The target was a bacterial DUF2769 domain-containing protein.

Target sequence: MPKVAFSKENIGKCLCGECPVQVQSTCAKEKYAEAQKVQGMPTPEQVPGLYCSSGKATCQDLRWVEHCLCPGCLVWAENSLKTNHYCSRGSADQSE

Starting minibinder sequence: DDEEVRLLRNEWRWERTLSPRRFRRMLRAFRRFRRRPSERNLRAVKRASSRSRFALAVALLKRRFGSALIERLVRAVQ

All structures and effects described here came from computation and are predictions that no experiment has verified.

The first mutant carried E15->Q/L56->S. In the starting binder, the initial parent, E15 on helix 1 grazed target H67, and L56 on helix 4 rested against target G72. Predicted affinity fell sharply. The mutant could not be placed reliably on the target. Serine may have left the surface over G72 uncovered, although either mutation could have been responsible.

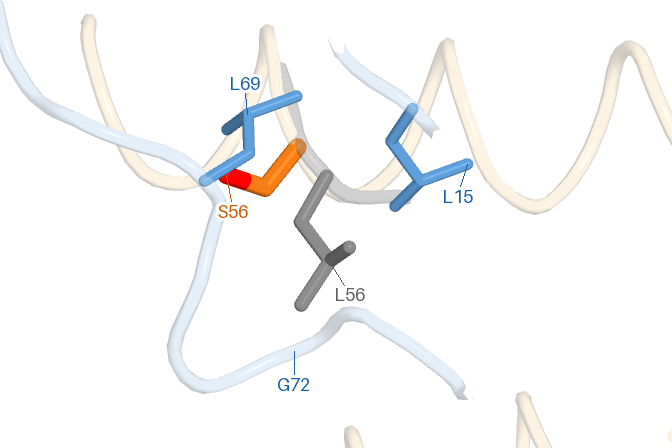
L56->S overlaid on the parent's pose near target L15, L69 and G72, with the old side chain gray, the new one orange and target residues blue. Only one of the repeated predictions is pictured each time, with dashes for its possible hydrogen bonds; the text goes by what most predictions agree on, which may be fewer bonds.

L7->R replaced a helix 1 leucine that lay against target G72 and L74. Predicted binding was much weaker, and no dependable binding mode emerged. A charged side chain was probably a poor match for this nonpolar patch.

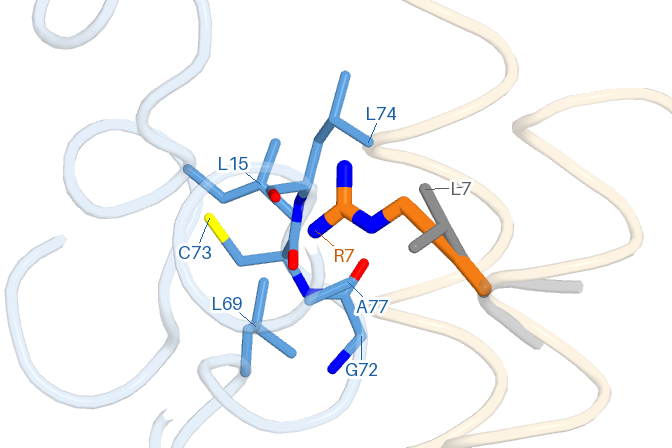
L7->R overlaid on the parent's pose near target G72 and L74.

In E3->V/V45->L, the binder's E3 had touched target L74, while V45 on helix 3 had no consistent target contact. The pair was expected to help and became the parent. V3 only brushed L74, L45 stayed out of the interface, and binder E15 gained a hydrogen bond to target H67. Removing a charge beside a leucine may have been favorable, but the two effects were not separated.

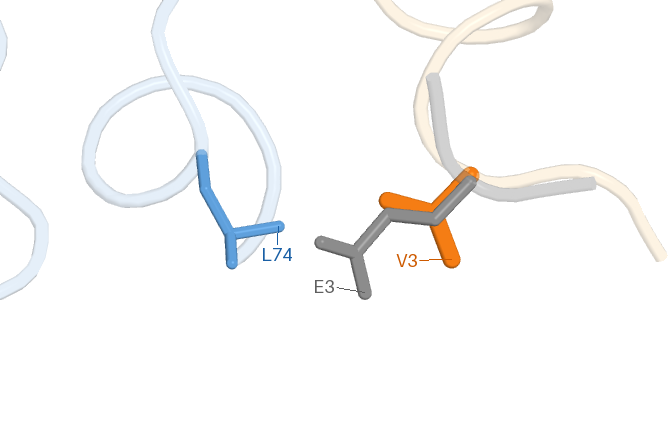
E3->V beside target L74.

S52->L changed a helix 4 serine that sat against target H67. The result was a large predicted loss, with no trustworthy placement of the binder. A branched, nonpolar side chain may have fitted poorly beside the polar histidine.

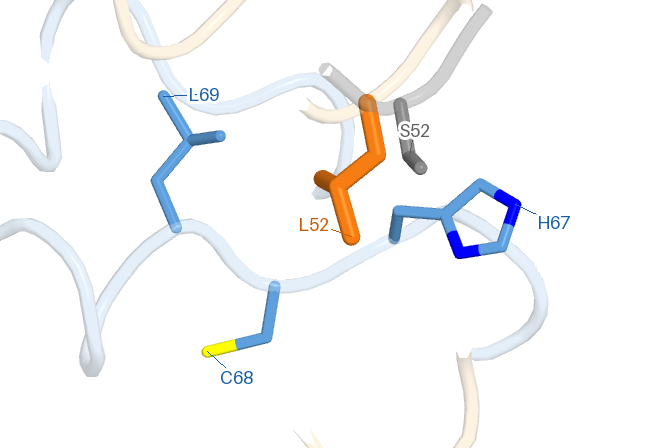
S52->L near target H67, C68 and L69.

E15->Y/S52->E altered two binder residues touching target H67, with E15 also hydrogen-bonded to it. Predicted affinity rose, and both mutations were carried forward. Y15 lay against target H67 and P71 and formed hydrogen bonds to N84 and the backbone of C68. E52 kept the contact with H67, to which binder R53 now made a hydrogen bond. Tyrosine's combination of a broad ring and a hydroxyl plausibly suited this site, though its contribution was not isolated. The acceptance of glutamate suggested that leucine's problem at position 52 had been more than size.

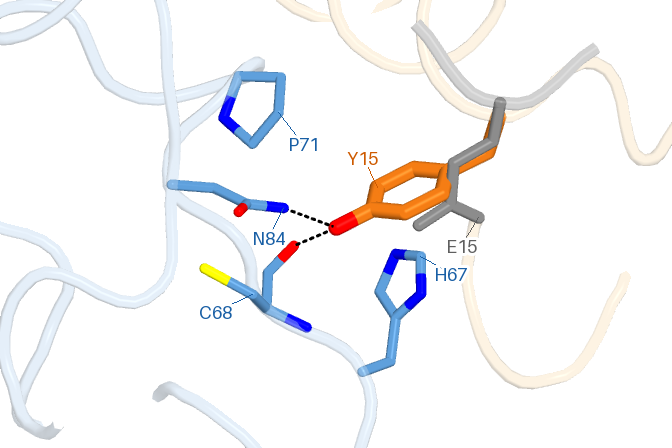
E15->Y among target H67, C68, P71 and N84.

The next mutant was E11->F/A55->R. Binder E11, on helix 1, hydrogen-bonded to target H67 and touched P71, while A55 on helix 4 skimmed target P20 and L69. These mutations were predicted to diminish binding. F11 met target L69, P71 and G72, and R55 reached P20, but both E11's and R53's hydrogen bonds to H67 were gone. The added nonpolar contact apparently did not compensate.

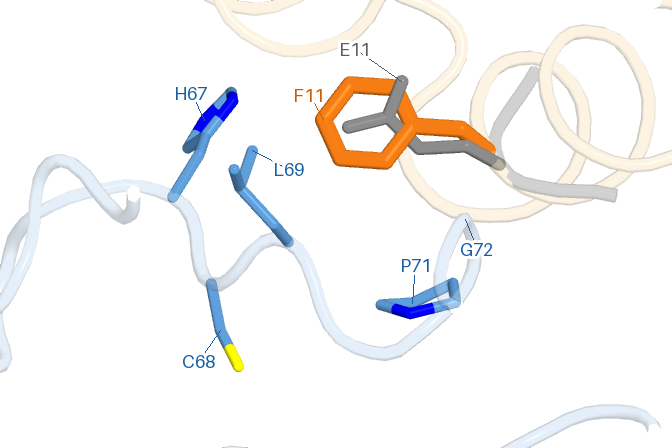
E11->F near target H67, L69, P71 and G72.

W14->D replaced a helix 1 tryptophan that spanned target P71, W76, K82 and T83. Predicted affinity dropped steeply. Aspartate retained only the contact with P71, and was presumably too short and polar to cover the surface that the indole ring had buried.

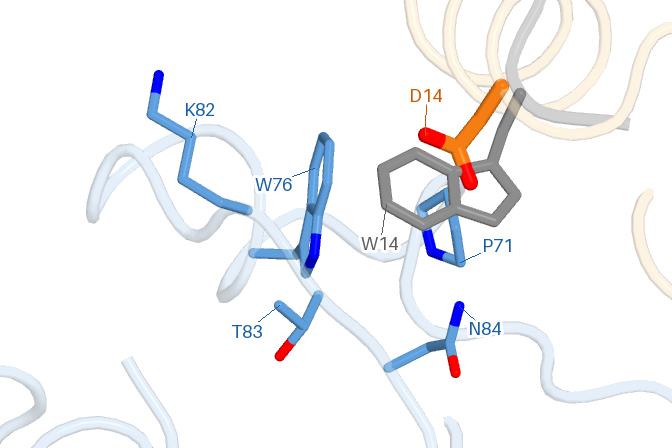
W14->D facing target P71, W76, K82, T83 and N84.

R53->P exchanged the helix 4 arginine that hydrogen-bonded to target H67. Predicted binding was stronger, making this mutant the new parent. P53 had no persistent target contact, so the contacts did not explain the gain. Proline restricts the backbone and can be favorable near the start of a helix, so it may have helped to shape the binder itself.

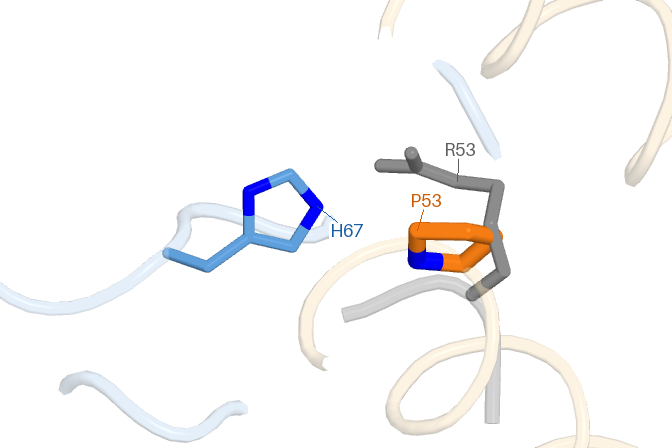
R53->P near target H67.

L7->F/L56->A changed both binder leucines over target G72, of which L7 also touched L74. The pair was expected to hurt badly, and the complex could not be modelled with confidence. Glycine has no side chain, so covering it may require a closely fitted partner. Phenylalanine could have crowded the patch, or alanine could have left a gap.

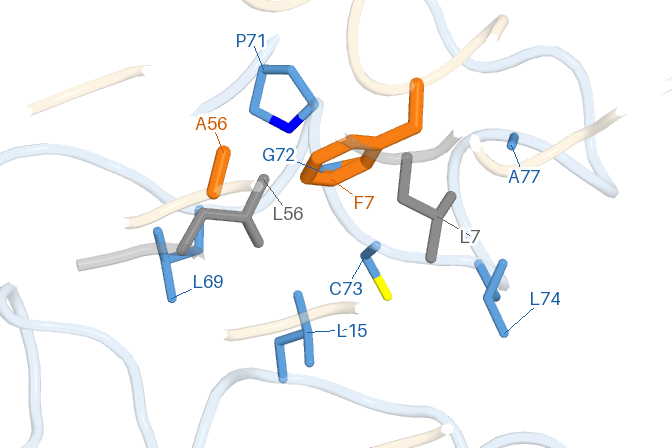
L7->F/L56->A around target L15, G72 and L74.

In Y15->W/K62->A, binder Y15 had contacted target H67 and P71 and hydrogen-bonded to C68 and N84, while K62 on helix 4 had lain along target E18 in a salt bridge. A large predicted loss followed, and the binder's position became uncertain. Tryptophan lacks tyrosine's hydroxyl and alanine cannot pair with a charge, so either change might have been costly.

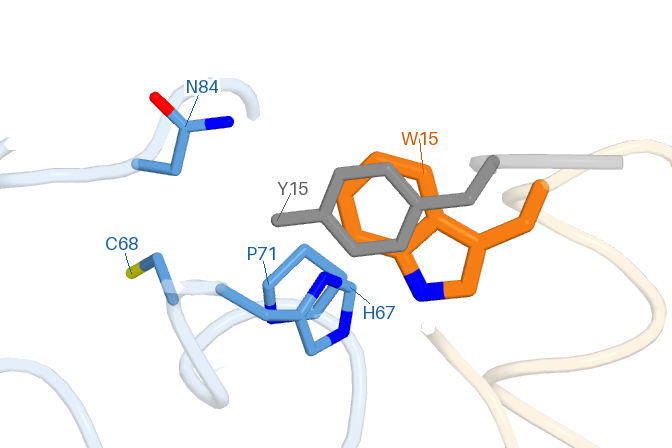
Y15->W among target H67, C68, P71 and N84.

N10->P/K62->L replaced the same lysine along with binder N10, a helix 1 residue in light contact with target P71 and A77. Predicted binding weakened greatly, again without a reliable pose. Leucine could not form the salt bridge to E18, and proline within a helix tends to break its backbone hydrogen bonding. Either could account for the result.

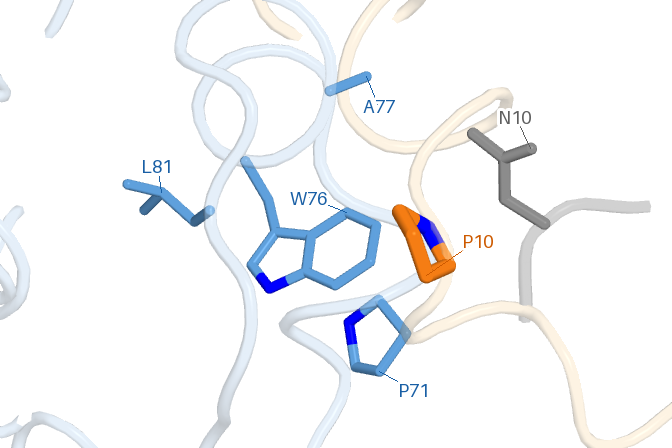
N10->P overlaid on the parent's pose near target P71, W76 and A77.

L60->Y/S67->K involved two marginal contacts, binder L60 on helix 4 with target L15 and binder S67 on helix 5 with target E18. Predicted affinity fell a long way. Y60 pressed against L15 and hydrogen-bonded to the backbone of target G72, while K67 found no lasting partner. These contacts did not explain the loss, though the larger ring may have strained the binder's own packing.

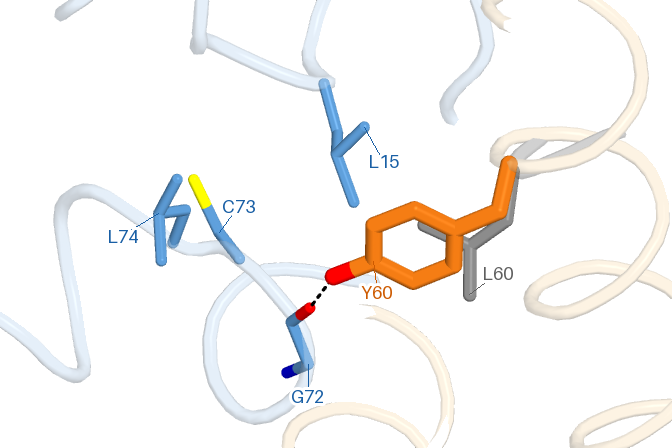
L60->Y near target L15 and G72.

E11->F was then made alone, removing the binder glutamate that hydrogen-bonded to target H67. It was predicted to diminish binding. F11 touched target L69, and binder R63 lost its contact with target L15. This mutation was therefore unfavorable even without A55->R, probably because a polar partner for the histidine was worth more than the ring's nonpolar contact.

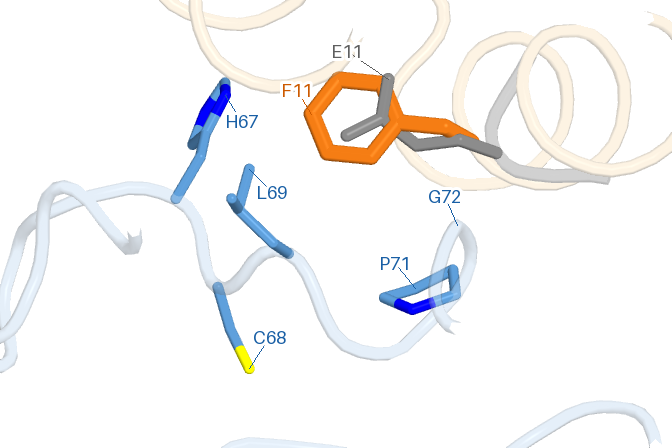
E11->F near target H67 and L69.

A59->H/S67->R changed two binder residues near target E18, with A59 on helix 4 against it and S67 just within reach. Predicted binding was far weaker. H59 touched target L15 and E18 and hydrogen-bonded to the latter, R67 made no stable contact, and binder N10 gained contact with target W76. However, binder K62 lost E18, including the salt bridge, and R63 lost L15. Histidine may have displaced more useful neighbors, although arginine's role was not tested separately.

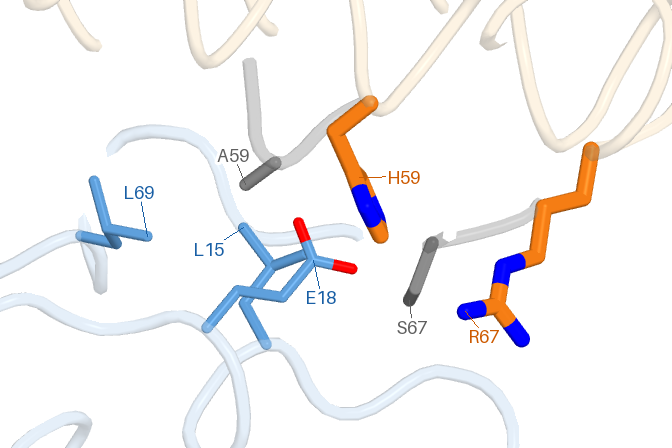
A59->H/S67->R around target L15, E18 and L69.

E11->F/W14->D removed both the binder glutamate bonded to target H67 and the tryptophan covering P71, W76, K82 and T83. The predicted loss was large. F11 touched target L69 and P71, and D14 only P71. Binder A59 gained contact with target L15, and R63 a salt bridge to target E18, but these evidently could not offset two individually unfavorable mutations.

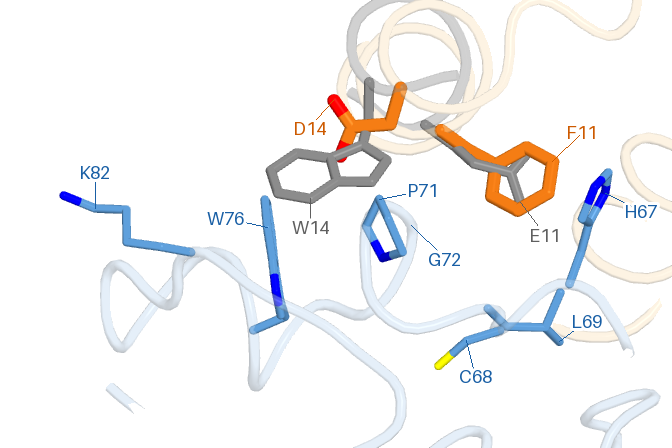
E11->F/W14->D near target H67, L69, P71, W76 and K82.

R63->M replaced a helix 4 arginine that lay against target K13 and L15 and hydrogen-bonded to the backbone of target G12 and C14. Predicted affinity declined sharply. Methionine kept the contacts with K13 and L15 but neither hydrogen bond, which suggested that arginine's guanidinium group, a good donor to backbone carbonyls, supplied much of its value.

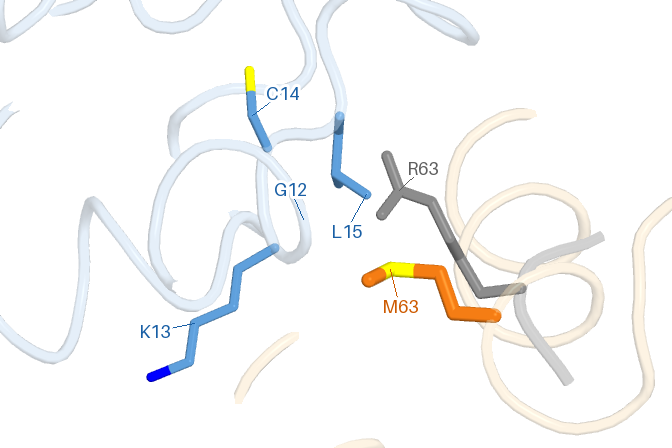
R63->M beside target G12, K13, C14 and L15.

L60->I/R63->E changed that arginine together with the binder leucine that grazed target L15. The combination was expected to hurt severely. I60 had no regular target contact, and E63 merely brushed target G12. Glutamate cannot donate hydrogen bonds to carbonyls, so the result agreed with the methionine mutant, though isoleucine may also have contributed.

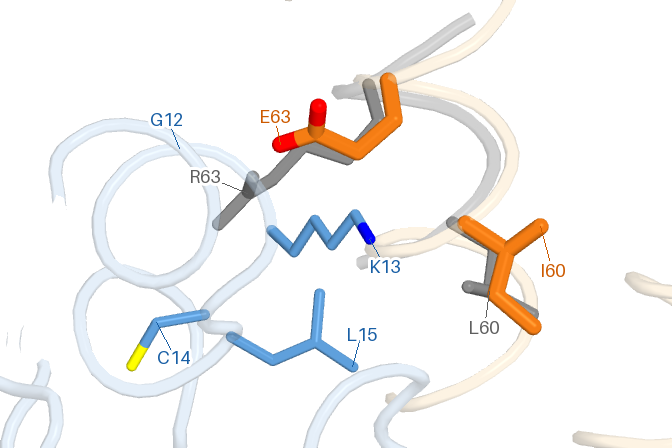
L60->I/R63->E near target G12, K13, C14 and L15.

In L7->Y/A55->K, binder L7 had covered target G72 and L74, and A55 had lightly touched target P20 and L69. Predicted binding was much weaker. Y7 contacted target L15, C73 and L74 and hydrogen-bonded to the backbone of K13, while K55 met target P20 and formed a salt bridge with E66. Binder R6 and N10 gained contact with target L74 and G72, respectively, but W14 lost target T83 and L56 lost G72. The larger residues may have shifted the binder out of its close fit, despite the new bonds.

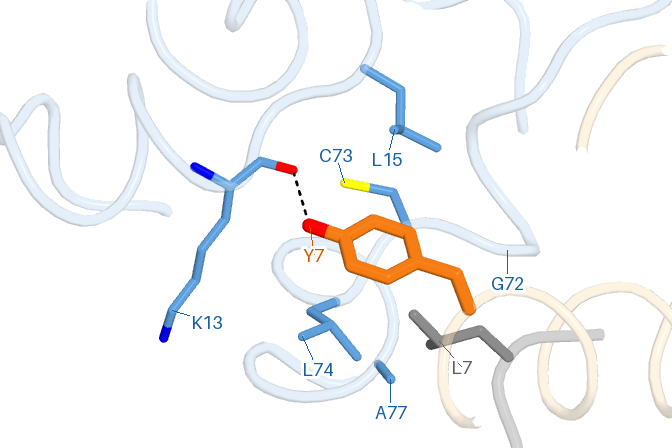
L7->Y near target K13, L15, G72, C73 and L74.

The best design was thus the parent established by R53->P, which carried E3->V/E15->Y/V45->L/S52->E/R53->P. Its predicted binding was far stronger than that of the starting binder, and its interface was modelled with confidence.

Final sequence: DDVEVRLLRNEWRWYRTLSPRRFRRMLRAFRRFRRRPSERNLRALKRASSREPFALAVALLKRRFGSALIERLVRAVQ

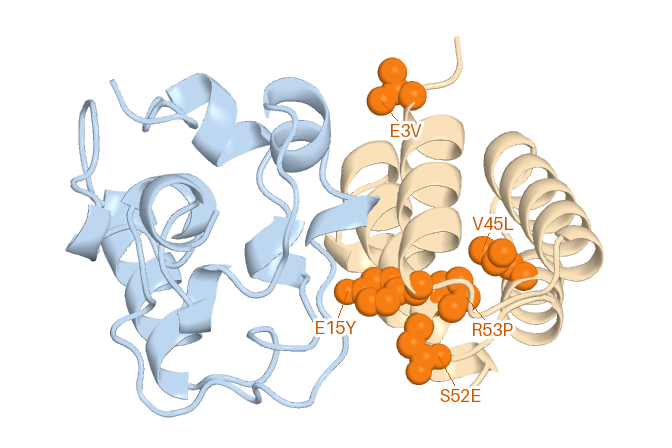
The final complex, with the target pale blue, the binder pale orange and side chains that differ from the start as orange spheres.

The predictions favored an interface carried by binder helices 1 and 4. On helix 1, they favored leucine at 7 over target G72 and L74, tryptophan at 14 across P71, W76, K82 and T83, and glutamate at 11 bonded to H67. Tyrosine at 15, introduced together with glutamate at 52, offered a ring for H67 and P71 and hydrogen bonds to C68 and N84.

On helix 4, the favored design had a polar residue at 52 beside target H67, proline at 53, leucine at 56 over G72 and a small residue at 59. R51 and K62 paired with target E66 and E18, and arginine at 63 bonded to the backbone of G12 and C14. The evidence for 56, 59 and 62 came only from double mutants.

The predictions disfavored arginine at 7, phenylalanine at 11, aspartate at 14, leucine at 52 and loss of the hydrogen bond donors at 63. Double mutants with larger residues at 7, 55, 59 or 60 also fared poorly, even when they made new contacts.